User: The target is a pathogenicity island family protein from Staphylococcus, possibly one domain of it: MADDNIDDHIVKNHLEMIVDQVANDKEFYIFDSLIQGRSFKDISNVLECSEQSVRLWYETLLDKIVEVIE

The starting binder is a nanobody: QVQLQESGGGLVQPGGSLRLSCAASGGTGDIEVMSWVRQAPGEGREWVSSIFTGSGITFYADSVKGRFTIARDNVKNTLYLLMDSLKSDDTAVYYCAKILLTRRYGITDHWGQGTQVTVSS

Computed backbone of the complex, before any changes:
Amino acid sequence: MADDNIDDHIVKNHLEMIVDQVANDKEFYIFDSLIQGRSFKDISNVLECSEQSVRLWYETLLDKIVEVIE
Amino acid sequence: QVQLQESGGGLVQPGGSLRLSCAASGGTGDIEVMSWVRQAPGEGREWVSSIFTGSGITFYADSVKGRFTIARDNVKNTLYLLMDSLKSDDTAVYYCAKILLTRRYGITDHWGQGTQVTVSS
């Protein structure tokens, strides 16, 4: 019996396909980290930038996604 | 806050039909995806279908294409899964999930408690 718990990731799979089409490398990293449950603060520490910069990149990505799915 | 409540499960014979409902309340985002996920006894969770509620774009797992239909009633704030041509392999607990992308909270997911579907001869 295979007990592979990929369901949480797989429900977001189609969203990730859209994100991959429009995101730059930092935007994709931020998206992937948020999906994994990391906070904006944790992401900002890894990227060595302000939390506000991370939020701006995320908000820019949201706008890109909305354009594709509308 | 997001609340999800599934209903409509039951016992049905192979070849039968069933409609699942997910009553949703609370929670909006810039982007909202609602999904059905199922789990058979002793197995991992399997994604079934999703809908982007704003645009209405839908996706289906290959195992259910042509047999299942996902739909959203925006007035009632209810997600449906219409299941036709049911097989014993469709026996599982079916969960409703909502994924929200918001500027304030980032990405959050919310899950119901599940409803049992049993397909047996």

Where do they meet?

Model: The site is largely helical. The nanobody's framework lies against target Asp7 to His14, CDR1 and CDR2 reach target Leu62 to Ile69, and CDR3 touches target Phe31, Leu34, Ile35 and Tyr58. Numbering is sequential along each chain, and residues belong to the nanobody unless marked as the target's. All structures and binding effects here are computed predictions, not measurements.

User: What does Ile57Arg do?

Model: Ile57, in CDR2, rests on target Ile69. Predicted affinity is essentially unchanged, so the starting design remains the current lead. Arginine keeps that contact and hydrogen-bonds to the backbone of target Val68, but Leu101 loses target Leu15, perhaps offsetting the gain.

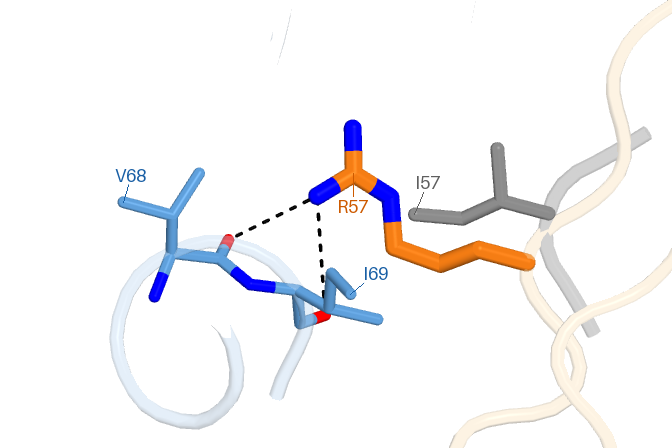
Ile57Arg beside target Val68 and Ile69, with the old side chain gray, the new one orange and target residues blue. Each close-up shows one of several predicted models, with close polar atoms joined by dashes; the text goes by what most predictions agree on, which may be fewer bonds.

User: And Phe59Asp?

Model: Phe59, also in CDR2, lies against target His14. The mutant is predicted to bind about as well and is not kept. Aspartate still touches that histidine, suggesting the ring is dispensable, although Arg45 loses its salt bridge to target Asp8.

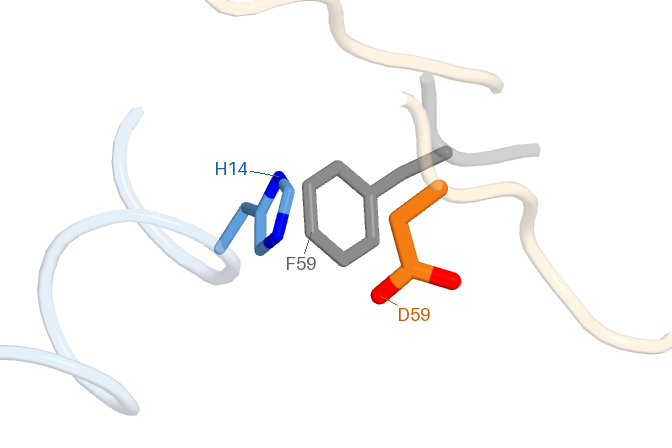
Phe59Asp beside target His14.

User: What about Thr102Met with Ile107Trp?

Model: In CDR3, Thr102 makes a backbone hydrogen bond to target Tyr58, while Ile107 nestles against target Phe31, Leu34 and Ile35. Predicted affinity falls sharply, and the pair is dropped. No reliable bound structure emerges. Tryptophan may be too bulky for that hydrophobic patch, but either substitution could be responsible.

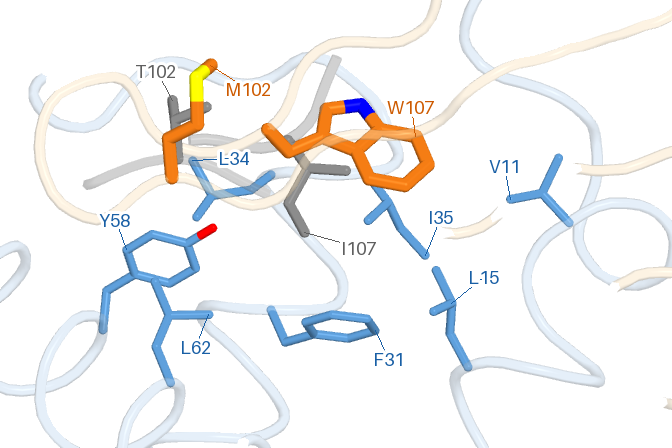
Thr102Met and Ile107Trp with target Phe31, Leu34, Ile35 and Tyr58.

User: And Thr102Trp alone?

Model: Thr102 holds target Tyr58 through its backbone. Predicted binding stays level, and the current lead stands. The bond survives, with some reshuffling of contacts elsewhere, as fits an interaction that needs no particular side chain. This tolerance points toward Ile107Trp as the previous mutant's problem, without proving it.

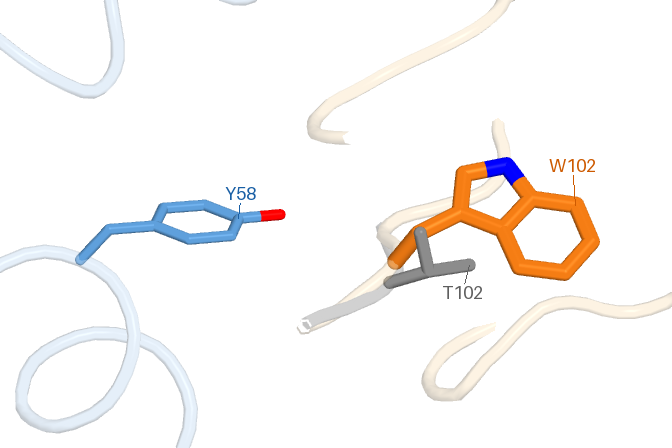
Thr102Trp beside target Tyr58.

User: How does Ile99Phe fare?

Model: Ile99, in CDR3, touches target Val11 and Lys12. The mutant is expected to be a comparable binder and is set aside. Phenylalanine keeps only the valine contact. Ser50 gains target His14, while Leu101 loses target Leu15 and Asp109 loses target Lys12, so the ring seems to be accommodated without benefit.

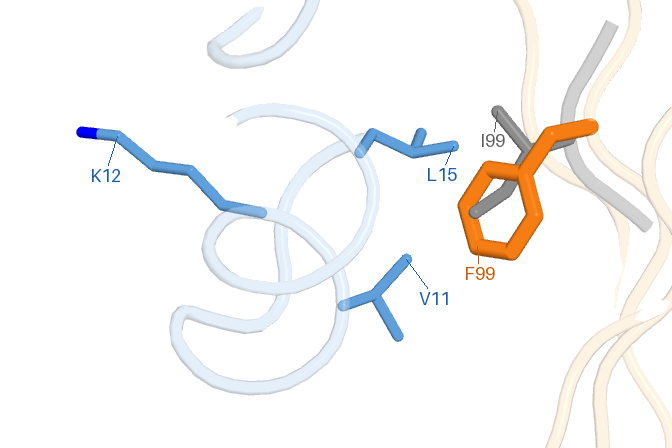
Ile99Phe with target Val11, Lys12 and Leu15.

User: What happens with Ile57Leu plus Arg104Glu?

Model: Ile57 contacts target Ile69, and the backbone of Arg104, in CDR3, bonds to target Arg55. The pair is predicted to strengthen binding and becomes the current lead. Both contacts persist, and Trp47 loses target Ile10, so contacts do not explain the gain. Swapping a positive charge for a negative one near the target's arginine may help, but neither substitution is tested alone.

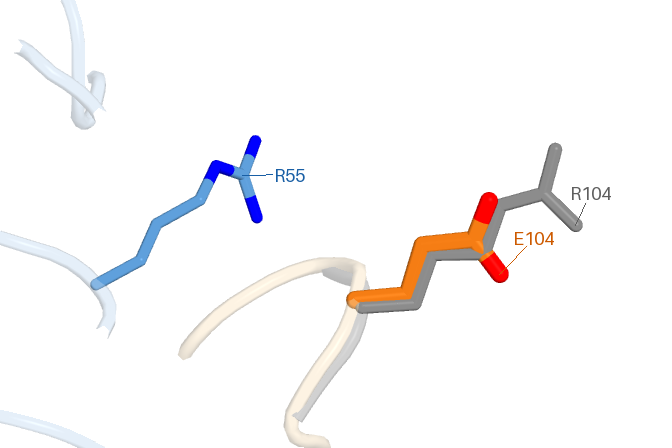
Arg104Glu beside target Arg55.

User: And Gly106Asn?

Model: Gly106 makes another CDR3 backbone hydrogen bond to target Tyr58. This substitution is predicted to destabilize the complex severely, so glycine stays. The mutant cannot be placed on the target with confidence. Plausibly the loop needs glycine's unusual backbone angles, or has no room for a side chain here.

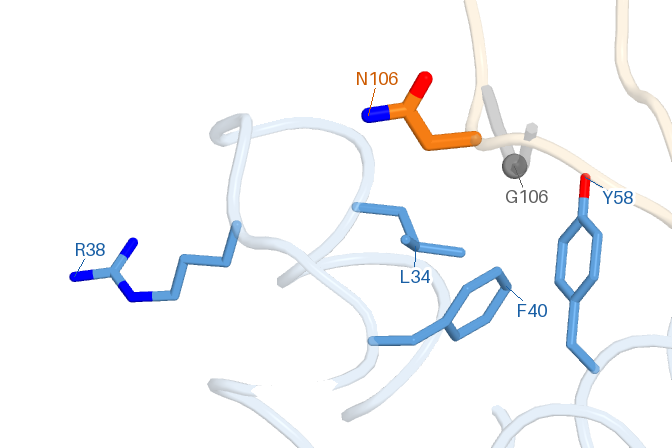
Gly106Asn with target Leu34, Arg38, Phe40 and Tyr58.

User: What about Ile99Trp with Leu101Pro?

Model: In the current lead, Ile99 touches target Lys12 and Leu15, and Leu101 touches target Leu62. The mutant is expected to be a far weaker binder and is discarded. Its binding geometry is too uncertain to read. Tryptophan could crowd the interface, and proline could distort CDR3 by restricting its backbone.

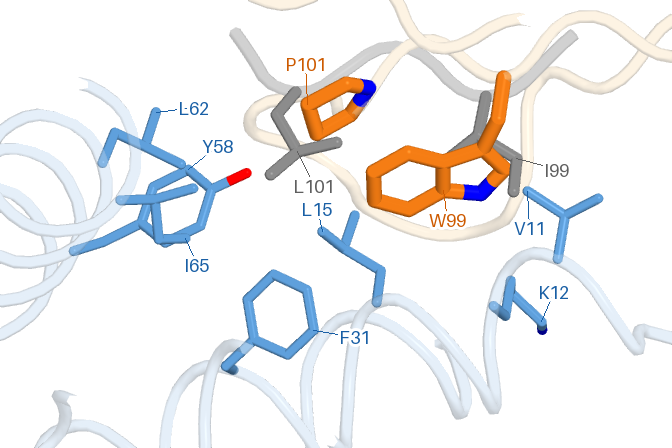
Ile99Trp and Leu101Pro with target Val11, Lys12, Leu15 and Leu62.

User: What does Phe59Trp do?

Model: Phe59 now lies against target His14 and Ile18. Predicted affinity hardly moves, and phenylalanine is retained. Tryptophan touches only the isoleucine. Since aspartate is tolerated too, this position probably contributes little.

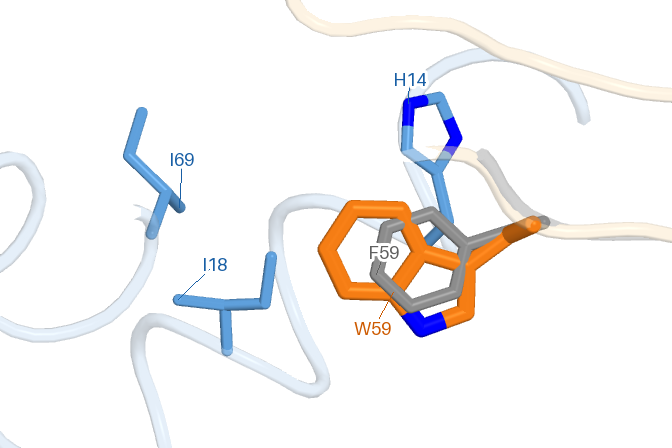
Phe59Trp with target His14, Ile18 and Ile69.

User: And Ile99Tyr together with Ile107Leu?

Model: Ile99 meets target Lys12 and Leu15, while Ile107 sits among target Phe31, Leu34, Ile35 and Tyr58. The mutant is predicted to bind much worse, so both isoleucines stay. Tyr99 touches target Val11 instead, and Leu107 shifts to target Lys12 and Ile35. Among other changes, the bond from Gly106 to target Tyr58 disappears, and Val37 and Trp111 lose target Val11. CDR3 appears to be unseated, though the blame cannot be divided.

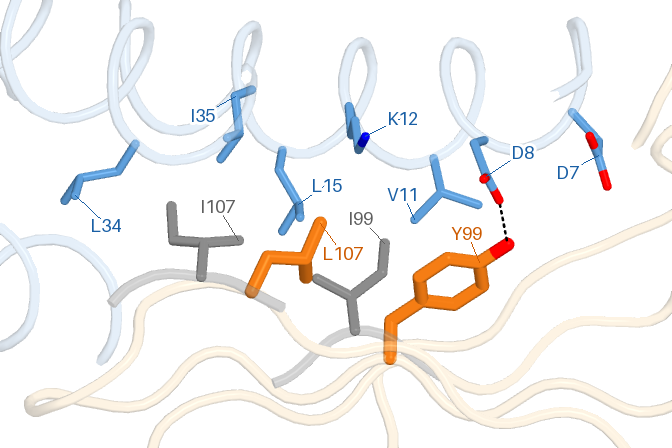
Ile99Tyr and Ile107Leu with target Val11, Lys12, Leu15, Leu34 and Ile35.

User: How about Leu57Arg with Asp109Leu?

Model: Leu57 rests on target Ile69. Asp109, in CDR3, forms a salt bridge with target Lys12 but sits near the like charge of target Asp8. The pair is predicted to weaken binding and is not adopted. Arg57 bonds to the backbone of target Val68 but, unlike before, does not pack against target Ile69, which may be the cost. Leu109 touches target Asp8, Val11 and Lys12, and Trp111 gains a hydrogen bond to target Asp8.

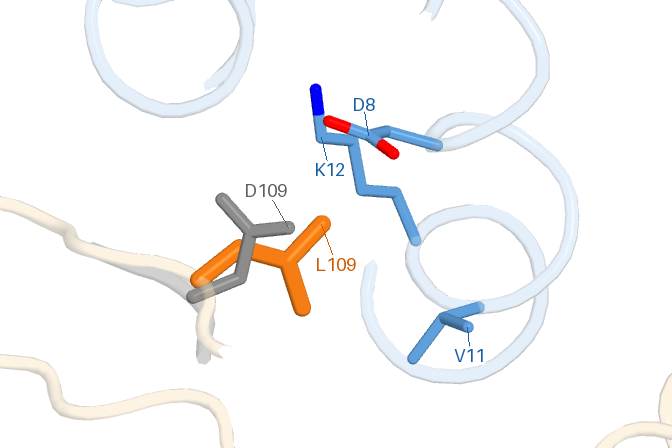
Asp109Leu with target Asp8, Val11 and Lys12.

User: And Gly54Ser with Asp109Leu?

Model: Gly54, in CDR2, has no lasting target contact, and Asp109 again lies by target Asp8 and Lys12. Predicted affinity rises, making this mutant the current lead. Ser54 grazes target Ile69 and Glu70, Leu109 covers target Asp8 and Val11, and Arg103 gains a salt bridge to target Glu59. Trading charge repulsion for packing plausibly helps, although serine may contribute. The contrast also casts suspicion on Leu57Arg in the previous pair.

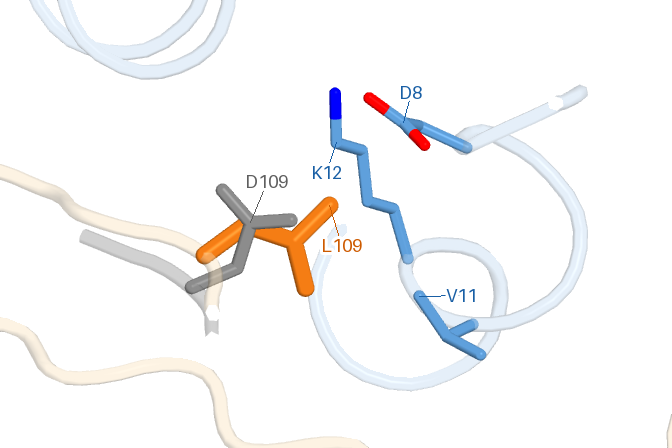
Asp109Leu beside target Asp8, Val11 and Lys12.

User: What do Phe52Glu and Ser54Asn do together?

Model: Phe52, in CDR2, spans target Leu15, Ile18 and Ile69, while Ser54 brushes target Ile69 and Glu70. The pair is predicted to weaken binding greatly and is dropped. Glu52 keeps only target Ile69, Asn54 makes no lasting contact, and the losses elsewhere include the hydrogen bond from Ser55 to the backbone of target Ile69. Putting a charge on a hydrophobic patch is the likelier cause, though it is not isolated.

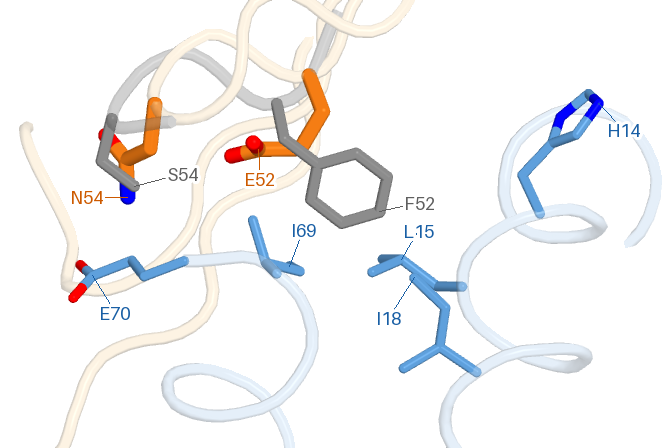
Phe52Glu and Ser54Asn with target Leu15, Ile18, Ile69 and Glu70.

User: What about Val33Tyr?

Model: Val33, in CDR1, makes no consistent contact with the target. The substitution is predicted to stabilize the complex and joins the current lead. Tyrosine hydrogen-bonds to target Asn13 and leans on target Leu15, while Ile99 gains target Leu15 and Ile35. Its longer reach, with a ring for packing and a polar tip, seems to outweigh contacts lost by Asp30, Ser35 and Leu101.

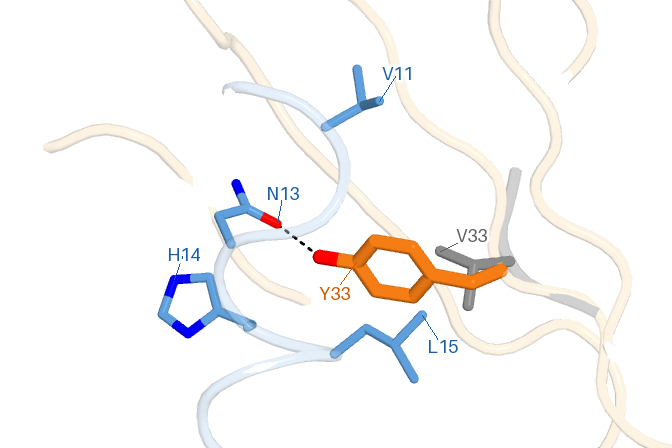
Val33Tyr with target Val11, Asn13, His14 and Leu15.

User: And Ser55Phe with Leu109Lys?

Model: Ser55, in CDR2, bonds to the backbone of target Ile69 and touches target Glu70; Leu109 contacts target Asp8 and Val11. Predicted binding is about the same, leaving the current lead in place. Phe55 trades the hydrogen bond for packing against target Val66, Ile69 and Glu70. Lys109 forms a salt bridge with target Asp8 and bonds to the backbone of target Ile35. Gains and losses may cancel.

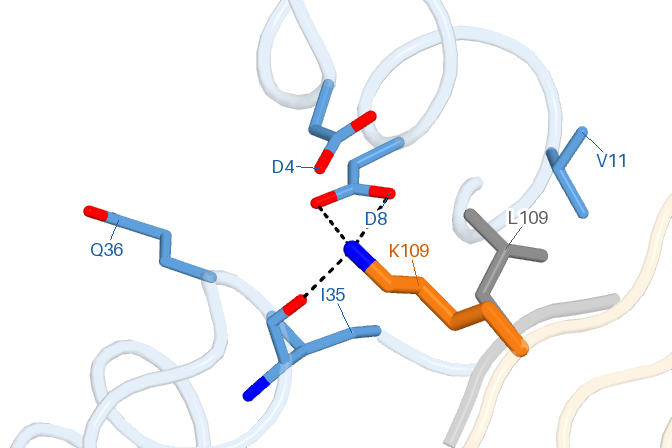
Leu109Lys with target Asp8, Val11 and Ile35.

User: How does Leu57Trp fare?

Model: Leu57 still rests on target Ile69. The mutant is predicted to bind worse, so leucine stays. Tryptophan keeps that contact and Phe59 gains target Ile18, but Tyr33 and Trp47 lose target Asn13, and Ile31 loses target Leu62. The bulky ring may nudge the nanobody out of position.

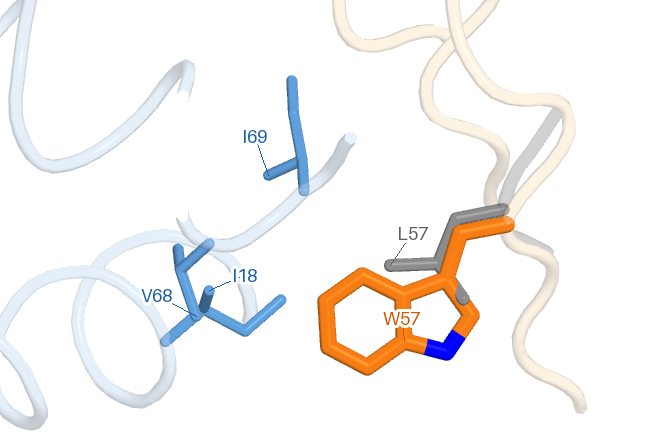
Leu57Trp with target Ile18, Val68 and Ile69.

User: Which design is best overall?

Model: It carries Val33Tyr, Gly54Ser, Ile57Leu, Arg104Glu and Asp109Leu: QVQLQESGGGLVQPGGSLRLSCAASGGTGDIEYMSWVRQAPGEGREWVSSIFTSSGLTFYADSVKGRFTIARDNVKNTLYLLMDSLKSDDTAVYYCAKILLTREYGITLHWGQGTQVTVSS

It is expected to be a far stronger binder than the start, and its interface is modelled with confidence.

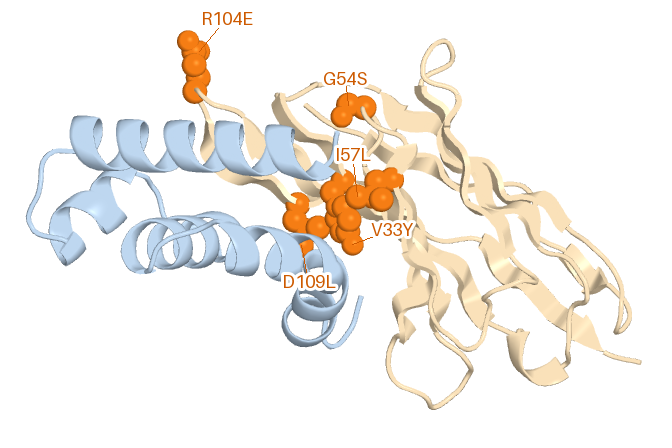
The whole final complex, with the target pale blue, the binder pale orange and side chains that differ from the start as orange spheres.

User: So what does this target want from a binder?

Model: The predictions favor closely fitted hydrophobic side chains: Ile107 against target Phe31, Leu34 and Ile35, Phe52 across target Leu15, Ile18 and Ile69, and Leu101 on target Leu62. Isoleucine suits position 99, though phenylalanine is tolerated. They also favor CDR3 backbone hydrogen bonds to target Arg55 and Tyr58, with glycine at 106, and a tyrosine at 33 that reaches target Asn13 and Leu15.

Leu57 with Glu104, and Ser54 with Leu109, are favored as pairs, each possibly relieving a clash of like charges. Positions 59 and 102 appear permissive.

The predictions argue against asparagine at 106 and tryptophan at 57. Less directly, because the evidence comes from paired substitutions, they discourage a negative charge at 52, proline at 101, tyrosine or tryptophan at 99, and reshaping the side chain at 107.